Researcher: The target is a bacterial response regulator: MALYTNNGMIEILMVEDNPADIRLTKEAFKDAKMLNNLHVVNNGEDAMAFLRKHGNYVNTSRPDLILLDLNLPKKDGREVLAEIKKDPDLKRIPVVILTTSDDEKDVLKAYNLHVNAYIKKPVDLEQFMRIVEAVEEFWLSVVKLPPK

The starting minibinder is: MSEEEEEEEIKKSLVKFMFTWADIIYEFQVDDDDFDEEQVEEIREDLEEIKDFLEEHYEDYSVEELIELARELMANGGDDALAEFLELLKEAL

Predicted structure:
Amino acid sequence: MALYTNNGMIEILMVEDNPADIRLTKEAFKDAKMLNNLHVVNNGEDAMAFLRKHGNYVNTSRPDLILLDLNLPKKDGREVLAEIKKDPDLKRIPVVILTTSDDEKDVLKAYNLHVNAYIKKPVDLEQFMRIVEAVEEFWLSVVKLPPK
Amino acid sequence: MSEEEEEEEIKKSLVKFMFTWADIIYEFQVDDDDFDEEQVEEIREDLEEIKDFLEEHYEDYSVEELIELARELMANGGDDALAEFLELLKEAL
Repeated sequence: MALYTNNGMIEILMVEDNPADIRLTKEAFKDAKMLNNLHVVNNGEDAMAFLRKHGNYVNTSRPDLILLDLNLPKKDGREVLAEIKKDPDLKRIPVVILTTSDDEKDVLKAYNLHVNAYIKKPVDLEQFMRIVEAVEEFWLSVVKLPPK
Repeated sequence: MSEEEEEEEIKKSLVKFMFTWADIIYEFQVDDDDFDEEQVEEIREDLEEIKDFLEEHYEDYSVEELIELARELMANGGDDALAEFLELLKEAL
């Protein structure tokens, strides 16, 4: 089976260890009727293994969107973001930070790390869905077109 | 539908995406306390020029070029993301 031909479903990697936040995000996707594959990892080490297709993640699909909580066990979310942005292939994946405060934005800027958007927790559903729908529209337009 | 009609619809969809994503970047940046009003106005001007340029010139790009432009727009979260995207649009012609 060709995993990259999943009929217009976008691949989303969520890096989050808080079960309540994971559940809220899953409910948002369900309510919006979004066609997507949501993959959840609970720490930064597993996030990088997923992105680099190592270990238990050798067969994963490349994400079209990364939702990243900075407060993660094992590998800090800032370290994950820095590693993503240094990798020429991974840096092209849009990253949205899930944050509890505006202060985290200032910390990332002090480390010269930049992302496409920040979403405050609890998740602003309208802003979140706007980002996801945009990525889905792009993906449907270009990656999942039928053969010529 | 002919291949030319499909190509045109794809280009319009890509332009629509780029409008939406540029709006998201703009909205995120104007919420940033680090920009004064003059800087915010410059970001807004870049956004409007991006939209005007795409409306005028999108047919001059190939589908493959528009795809790459969209990917570059999505990848850039820096403070100069819209200005850099505008320059990329002009350079790609």

Modeller: All structures and outcomes here are computed predictions, untested by experiment.

Researcher: Should the binder mutant with E68W, A70M and L73Q bind worse than the starting design, our parent?

Modeller: Yes, far worse, by prediction. In the parent, Glu68 forms a salt bridge with target Arg92, Ala70 sits against target Phe138, and Leu73 grazes target Asn116. The mutant has no reliable pose, so crowding by the larger side chains is only a guess.

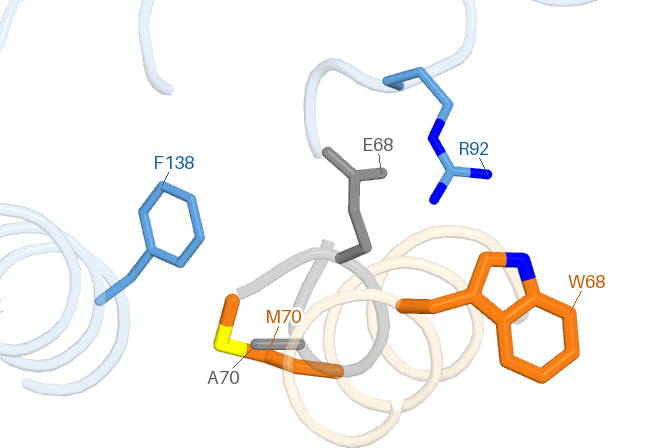
A70M and E68W near target Arg92 and Phe138, with old side chains gray, new ones orange and target residues blue. In every panel, a dashed line is a polar contact in that particular model; the text counts only contacts that most of the models share.

Researcher: Do F17L and L73K improve complementarity?

Modeller: No, predicted binding worsens greatly, and the placement becomes uncertain. Phe17, on the binder's first helix, normally covers target Ala134 and Phe138. Leucine may underfill that nonpolar patch, though the new lysine could also be responsible.

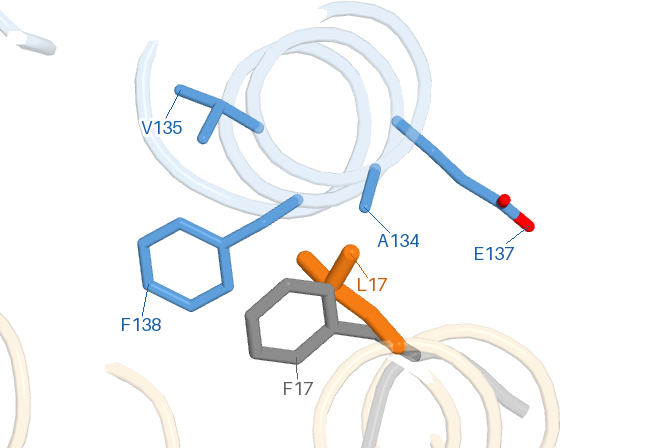
F17L overlaid on the parent's pose, near target Ala134 and Phe138.

Researcher: Which binds more tightly, the parent or the mutant with E72D and G77S?

Modeller: Neither; they are predicted to be equivalent. Binder Asp72 turns a glancing contact with target Arg92 into a salt bridge, and Ser77, in a binder loop, hydrogen-bonds to the backbone of target His114. The added contacts bring no evident gain, and the parent stays.

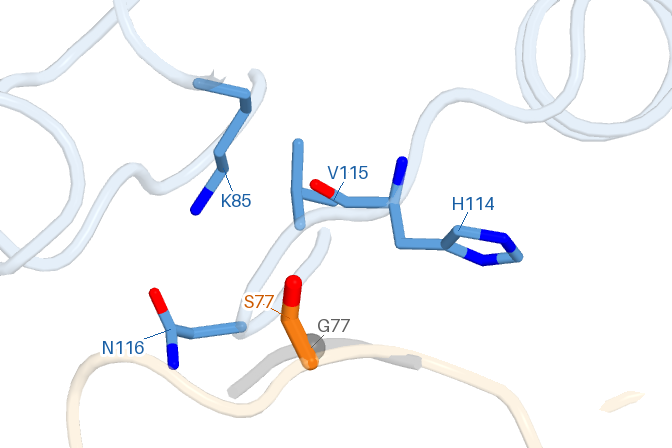
G77S beside target His114, Val115 and Asn116.

Researcher: Rate I67A with R71H: helps, hurts or neutral?

Modeller: Neutral in the model, so neither is kept. On the binder's third helix, Ala67 loses isoleucine's contact with target Val142. His71 replaces an arginine close to the likewise positive target Arg92 and hydrogen-bonds to that residue. Lost packing and relieved repulsion may cancel.

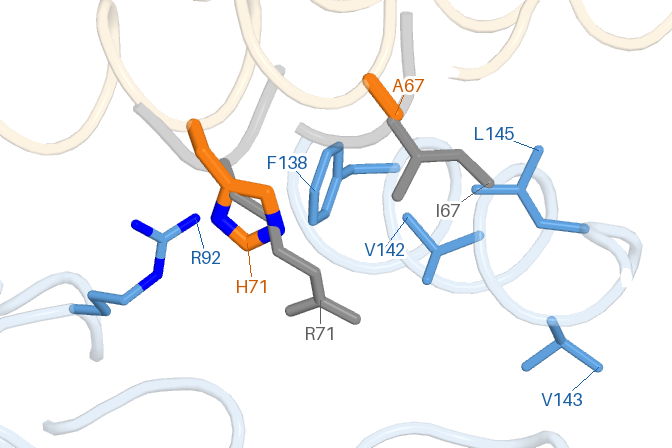
R71H and I67A near target Arg92, Phe138 and Val142.

Researcher: Could L14Q and D32Q weaken the interaction?

Modeller: Yes, a large weakening is predicted, with no dependable pose. The parent's Leu14 rests on target Phe138 and Ser141, while its Asp32 pairs with target Lys109. Glutamine supplies neither the hydrophobicity of the first nor the charge of the second.

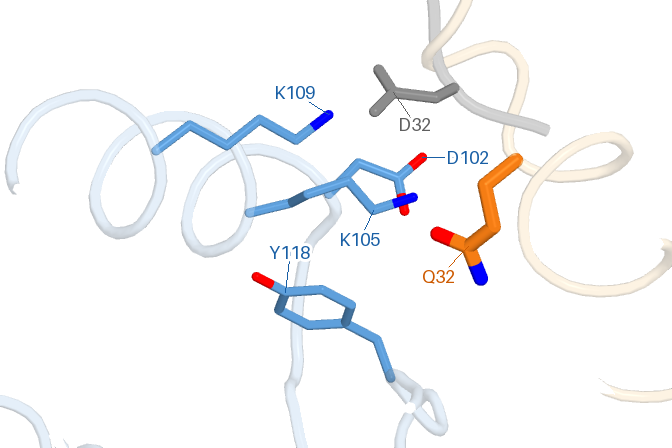
D32Q overlaid on the parent's pose, near target Lys105 and Lys109.

Researcher: Should the mutant with I24V and E68Y bind worse than the parent?

Modeller: Yes, it is expected to. Valine shortens binder Ile24, which lies against target Arg130 and Ile131, and tyrosine removes the charge that pairs with target Arg92. Either could matter; the mutant's own contacts are uncertain.

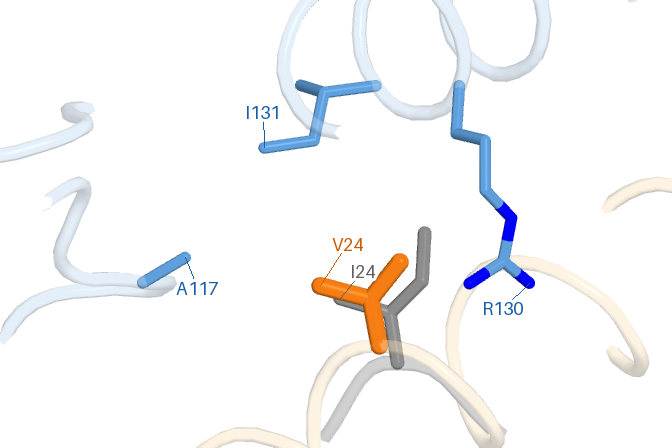
I24V beside target Arg130 and Ile131.

Researcher: Do E72S and M74Q improve the fit?

Modeller: No, modelled binding is much worse, and no clear pose emerges. The parent's Glu72 only brushes target Arg92, but its Met74 nestles against target Pro94 and Phe138. A polar amide plausibly suits those rings poorly, although the edits are not separated.

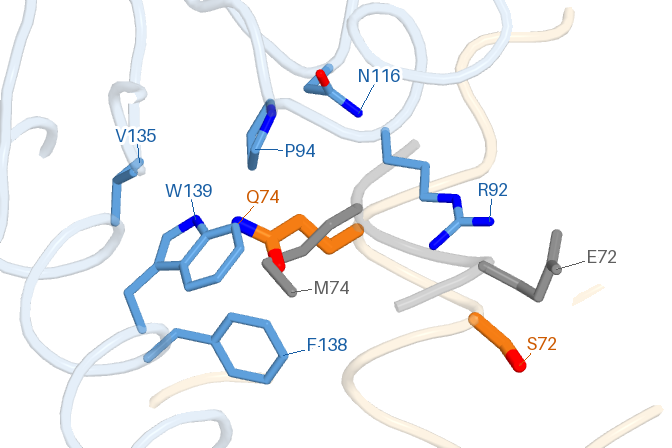
M74Q and E72S near target Arg92, Pro94 and Phe138.

Researcher: Compare the mutant carrying W21V, F28S and G78N with the parent: which binds more tightly?

Modeller: The parent, by a wide predicted margin. Its Trp21 spans target Pro94, Asn116, Ile131, Ala134 and Val135, its Phe28 covers target Ala117 and Tyr118, and its Gly78 skims target His114. Removing both aromatics probably strips away much buried surface, though the mutant cannot be placed reliably.

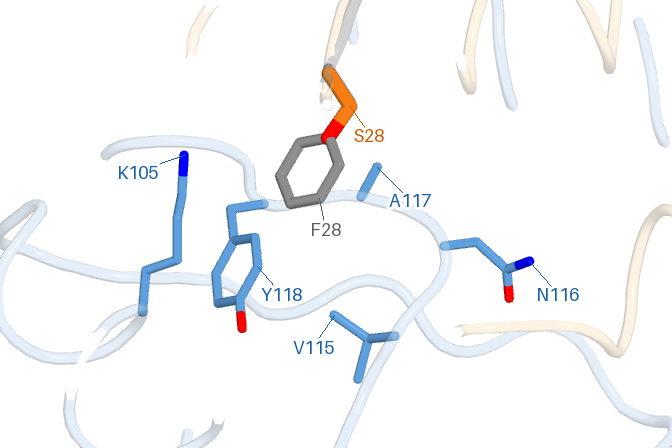
F28S overlaid on the parent's pose, near target Ala117 and Tyr118.

Researcher: How do you rate E27Y with R71N?

Modeller: It hurts badly in the prediction, leaving the pose unresolved. Tyrosine cannot reproduce binder Glu27's salt bridge to target Arg130. Asparagine removes binder Arg71's charge conflict with target Arg92, but may be too small and polar to cover target Phe138.

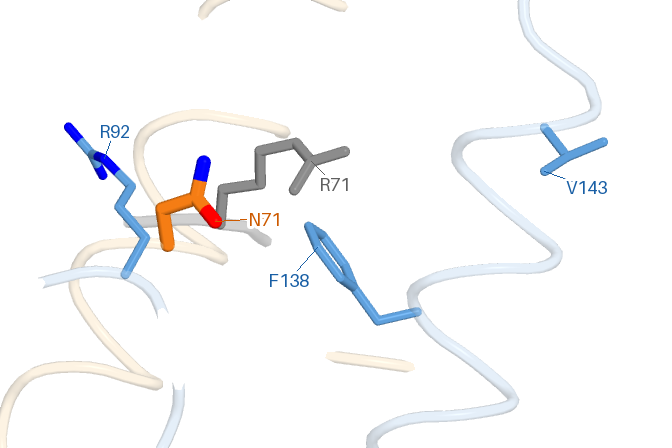
R71N near target Arg92 and Phe138.

Researcher: Could D32N and E68M weaken binding?

Modeller: Unlikely; it is predicted to stay similar, and the parent remains. The edited residues lose their salt bridges to target Lys109 and Arg92, suggesting these are dispensable. New contacts may compensate: binder Asn32 and Asp79 engage target Lys105, and binder Ile67 reaches target Phe138.

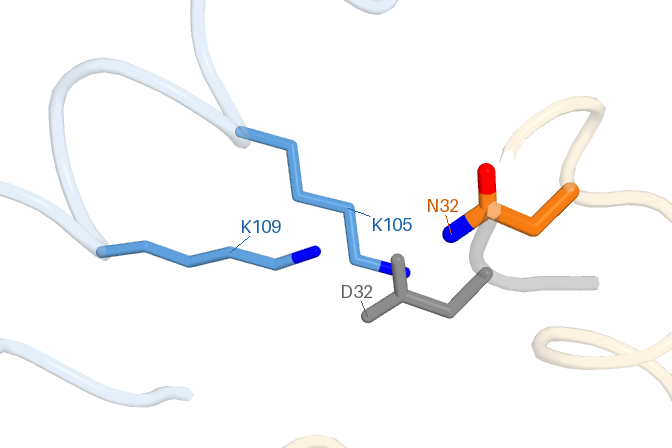
D32N near target Lys105 and Lys109.

Researcher: Should E27K with A75D bind worse than the parent?

Modeller: Yes, weaker binding is predicted, without a trustworthy pose. Binder Lys27 would put a positive charge by target Arg130, where glutamate makes a salt bridge. Aspartate also replaces the binder's small Ala75 against target Arg92, so the charge reversal may not be the whole cause.

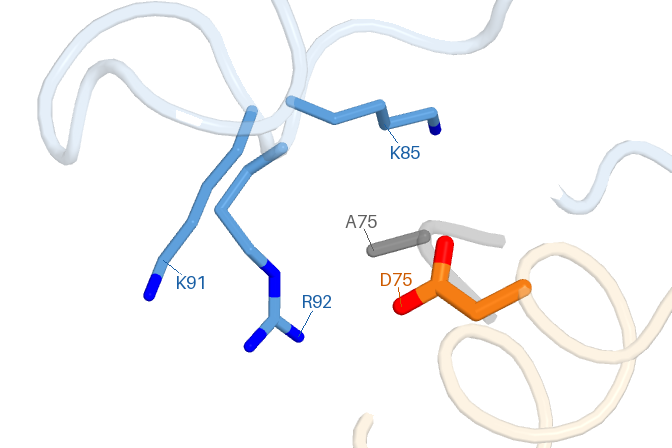
A75D near target Lys85, Lys91 and Arg92.

Researcher: Do E8Q and D36S improve complementarity?

Modeller: No, computed binding is essentially unchanged, and neither is kept. These binder positions have no lasting contact with the target before or after. Binder Ile67 picks up target Phe138, without apparent benefit.

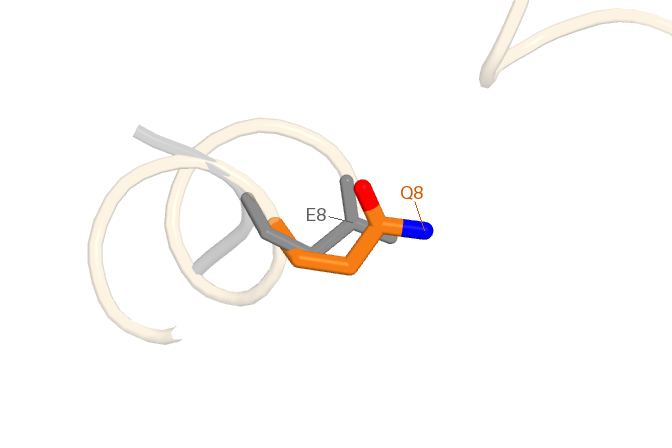
E8Q, with no target residue close enough to draw.

Researcher: Which binds more tightly, the parent or the mutant with E7R and F28Q?

Modeller: The mutant, by a large predicted margin, so it becomes the parent. Binder Arg7 reaches target Leu145 and hydrogen-bonds to the Pro146 backbone, where glutamate has no stable contact. Binder Gln28 trades aromatic packing for a hydrogen bond to the backbone of target Tyr118. Both may help anchor the first helix by satisfying exposed backbone groups. Binder Glu3, Ile10 and Trp21 also gain contacts.

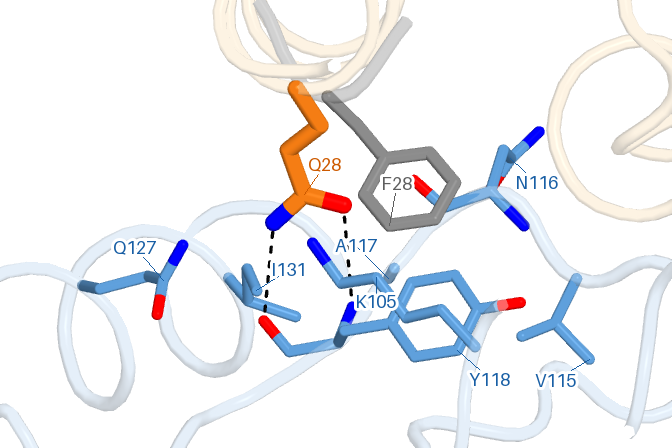
F28Q near target Ala117 and Tyr118.

Researcher: Rate Q28I with G77Y: helps, hurts or neutral?

Modeller: Hurts, the model says. Binder Ile28 touches target Gln127 but gives up the hydrogen bond to Tyr118. Binder Tyr77 gains contacts with target Asn116 and Ala117, yet binder Asp32 and Asp33 now approach the negative target Asp102. The lost bond and that repulsion may outweigh the gains.

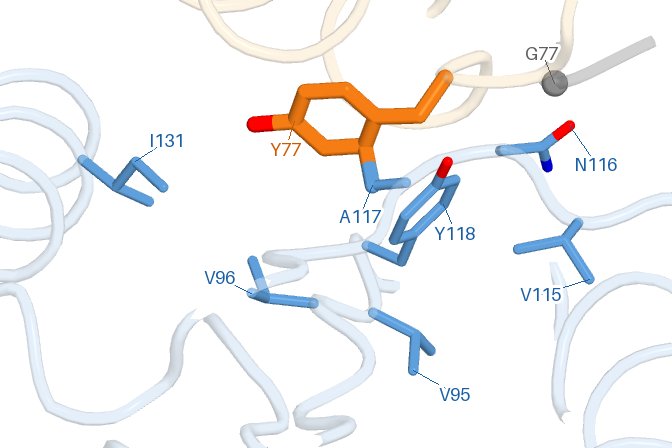
G77Y near target Asn116, Ala117 and Tyr118.

Researcher: Could R71H and A75V weaken the interaction?

Modeller: Unlikely; they are predicted to strengthen it, and both carry forward. Binder His71 replaces charge repulsion with a hydrogen bond to the backbone of target Arg92, still touching Phe138. Binder Val75 adds nonpolar contact with target Pro94, and binder Met74 reaches target Val135. R71H is neutral alongside I67A in the earlier parent, so the accompanying residues seem to matter.

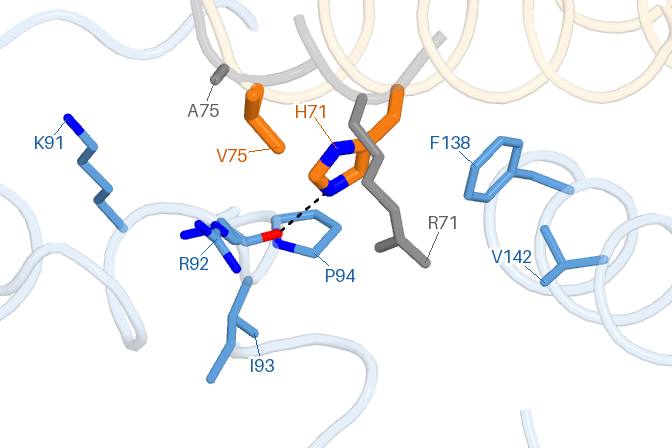
R71H and A75V near target Arg92, Pro94 and Phe138.

Researcher: Should R7H with I24V bind worse than this parent?

Modeller: Yes, far worse in the prediction. Binder Arg7 only lightly touches the target's tail in this parent, and histidine loses even that. Binder Val24 no longer reaches target Ile131 and scarcely meets Arg130. Both mutants containing I24V lose, hinting that isoleucine's extra carbon matters, though neither isolates it.

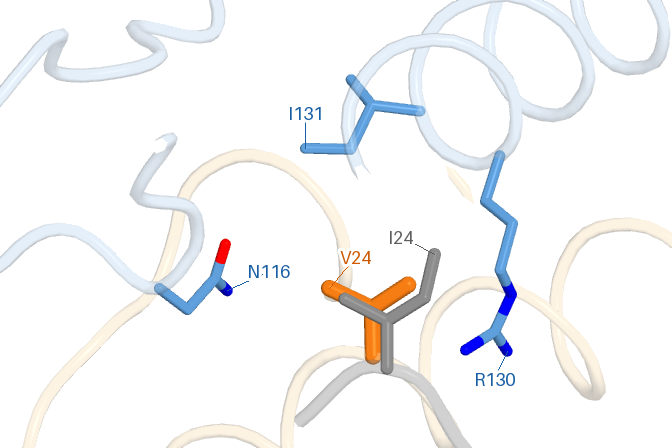
I24V near target Asn116, Arg130 and Ile131.

Researcher: Do L14E, D23T and E27S improve the fit?

Modeller: No, predicted binding falls sharply, with no convincing pose. Binder Glu14 would bring a charge against target Phe138. The other edits remove the binder's acids near target Arg130: the marginal Asp23 and the salt-bridging Glu27. Either kind of change could be costly.

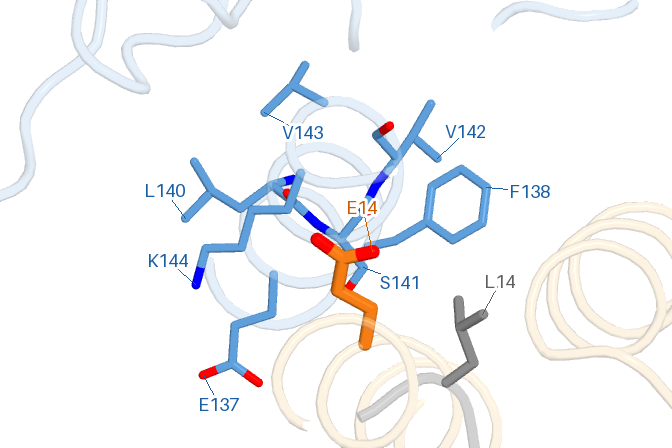
L14E overlaid on the parent's pose, near target Glu137, Phe138 and Ser141.

Researcher: Compare the mutant carrying V63P, D79P and A81V with the parent: which binds more tightly?

Modeller: The mutant is predicted to, and its edits are kept. Binder Pro63 retains valine's contact with target Leu145, binder Pro79 gives up a salt bridge to target Lys109, and position 81 stays out of contact. Binder Glu6 and Arg7 now lie against target Pro146, with Arg7 also reaching target Lys148. The prolines may stiffen a favorable shape, but contacts at the edited sites do not explain the gain.

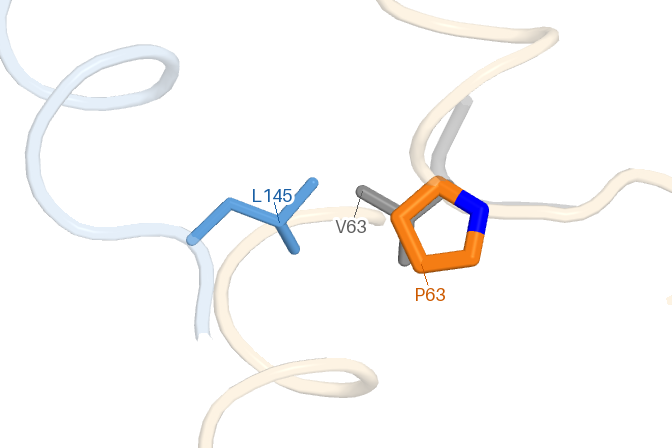
V63P beside target Leu145.

Researcher: Which design comes out best overall?

Modeller: The one combining E7R, F28Q, V63P, R71H, A75V, D79P and A81V, predicted to bind far better than the start: MSEEEEREEIKKSLVKFMFTWADIIYEQQVDDDDFDEEQVEEIREDLEEIKDFLEEHYEDYSPEELIELAHELMVNGGPDVLAEFLELLKEAL

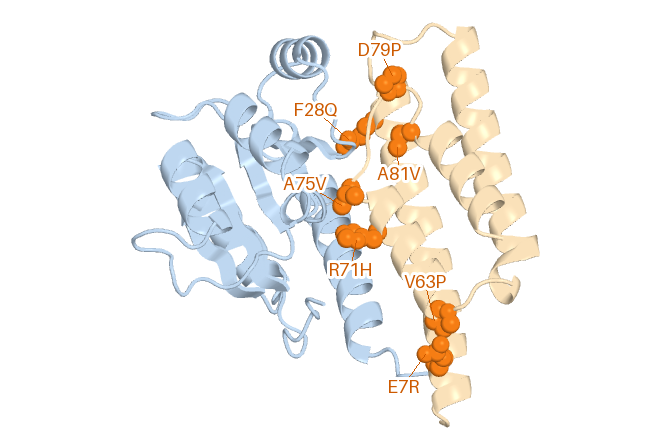
The final complex, with the target pale blue, the binder pale orange and side chains that differ from the start as orange spheres.

Researcher: What does this target want from a binder?

Modeller: The predictions favor a hydrophobic center over target Pro94, Ile131, Ala134, Val135 and Phe138. The binder covers it with aromatic Phe17 and Trp21 and nonpolar Leu14, Ile24, Met74 and Val75, with a small Ala70 alongside.

Around that center, they favor hydrogen bonds to the target's backbone: binder Arg7 to Pro146, binder Gln28 to Tyr118 and binder His71 to Arg92. An acid at binder position 27, facing target Arg130, looks worth keeping, whereas the salt bridges from binder positions 32, 68 and 79 appear negotiable.

They disfavor shrinking the central side chains or making them polar, and suggest avoiding like charges near target Arg92, Asp102 and Arg130. Because every mutant combines edits, each preference at a single position remains an inference.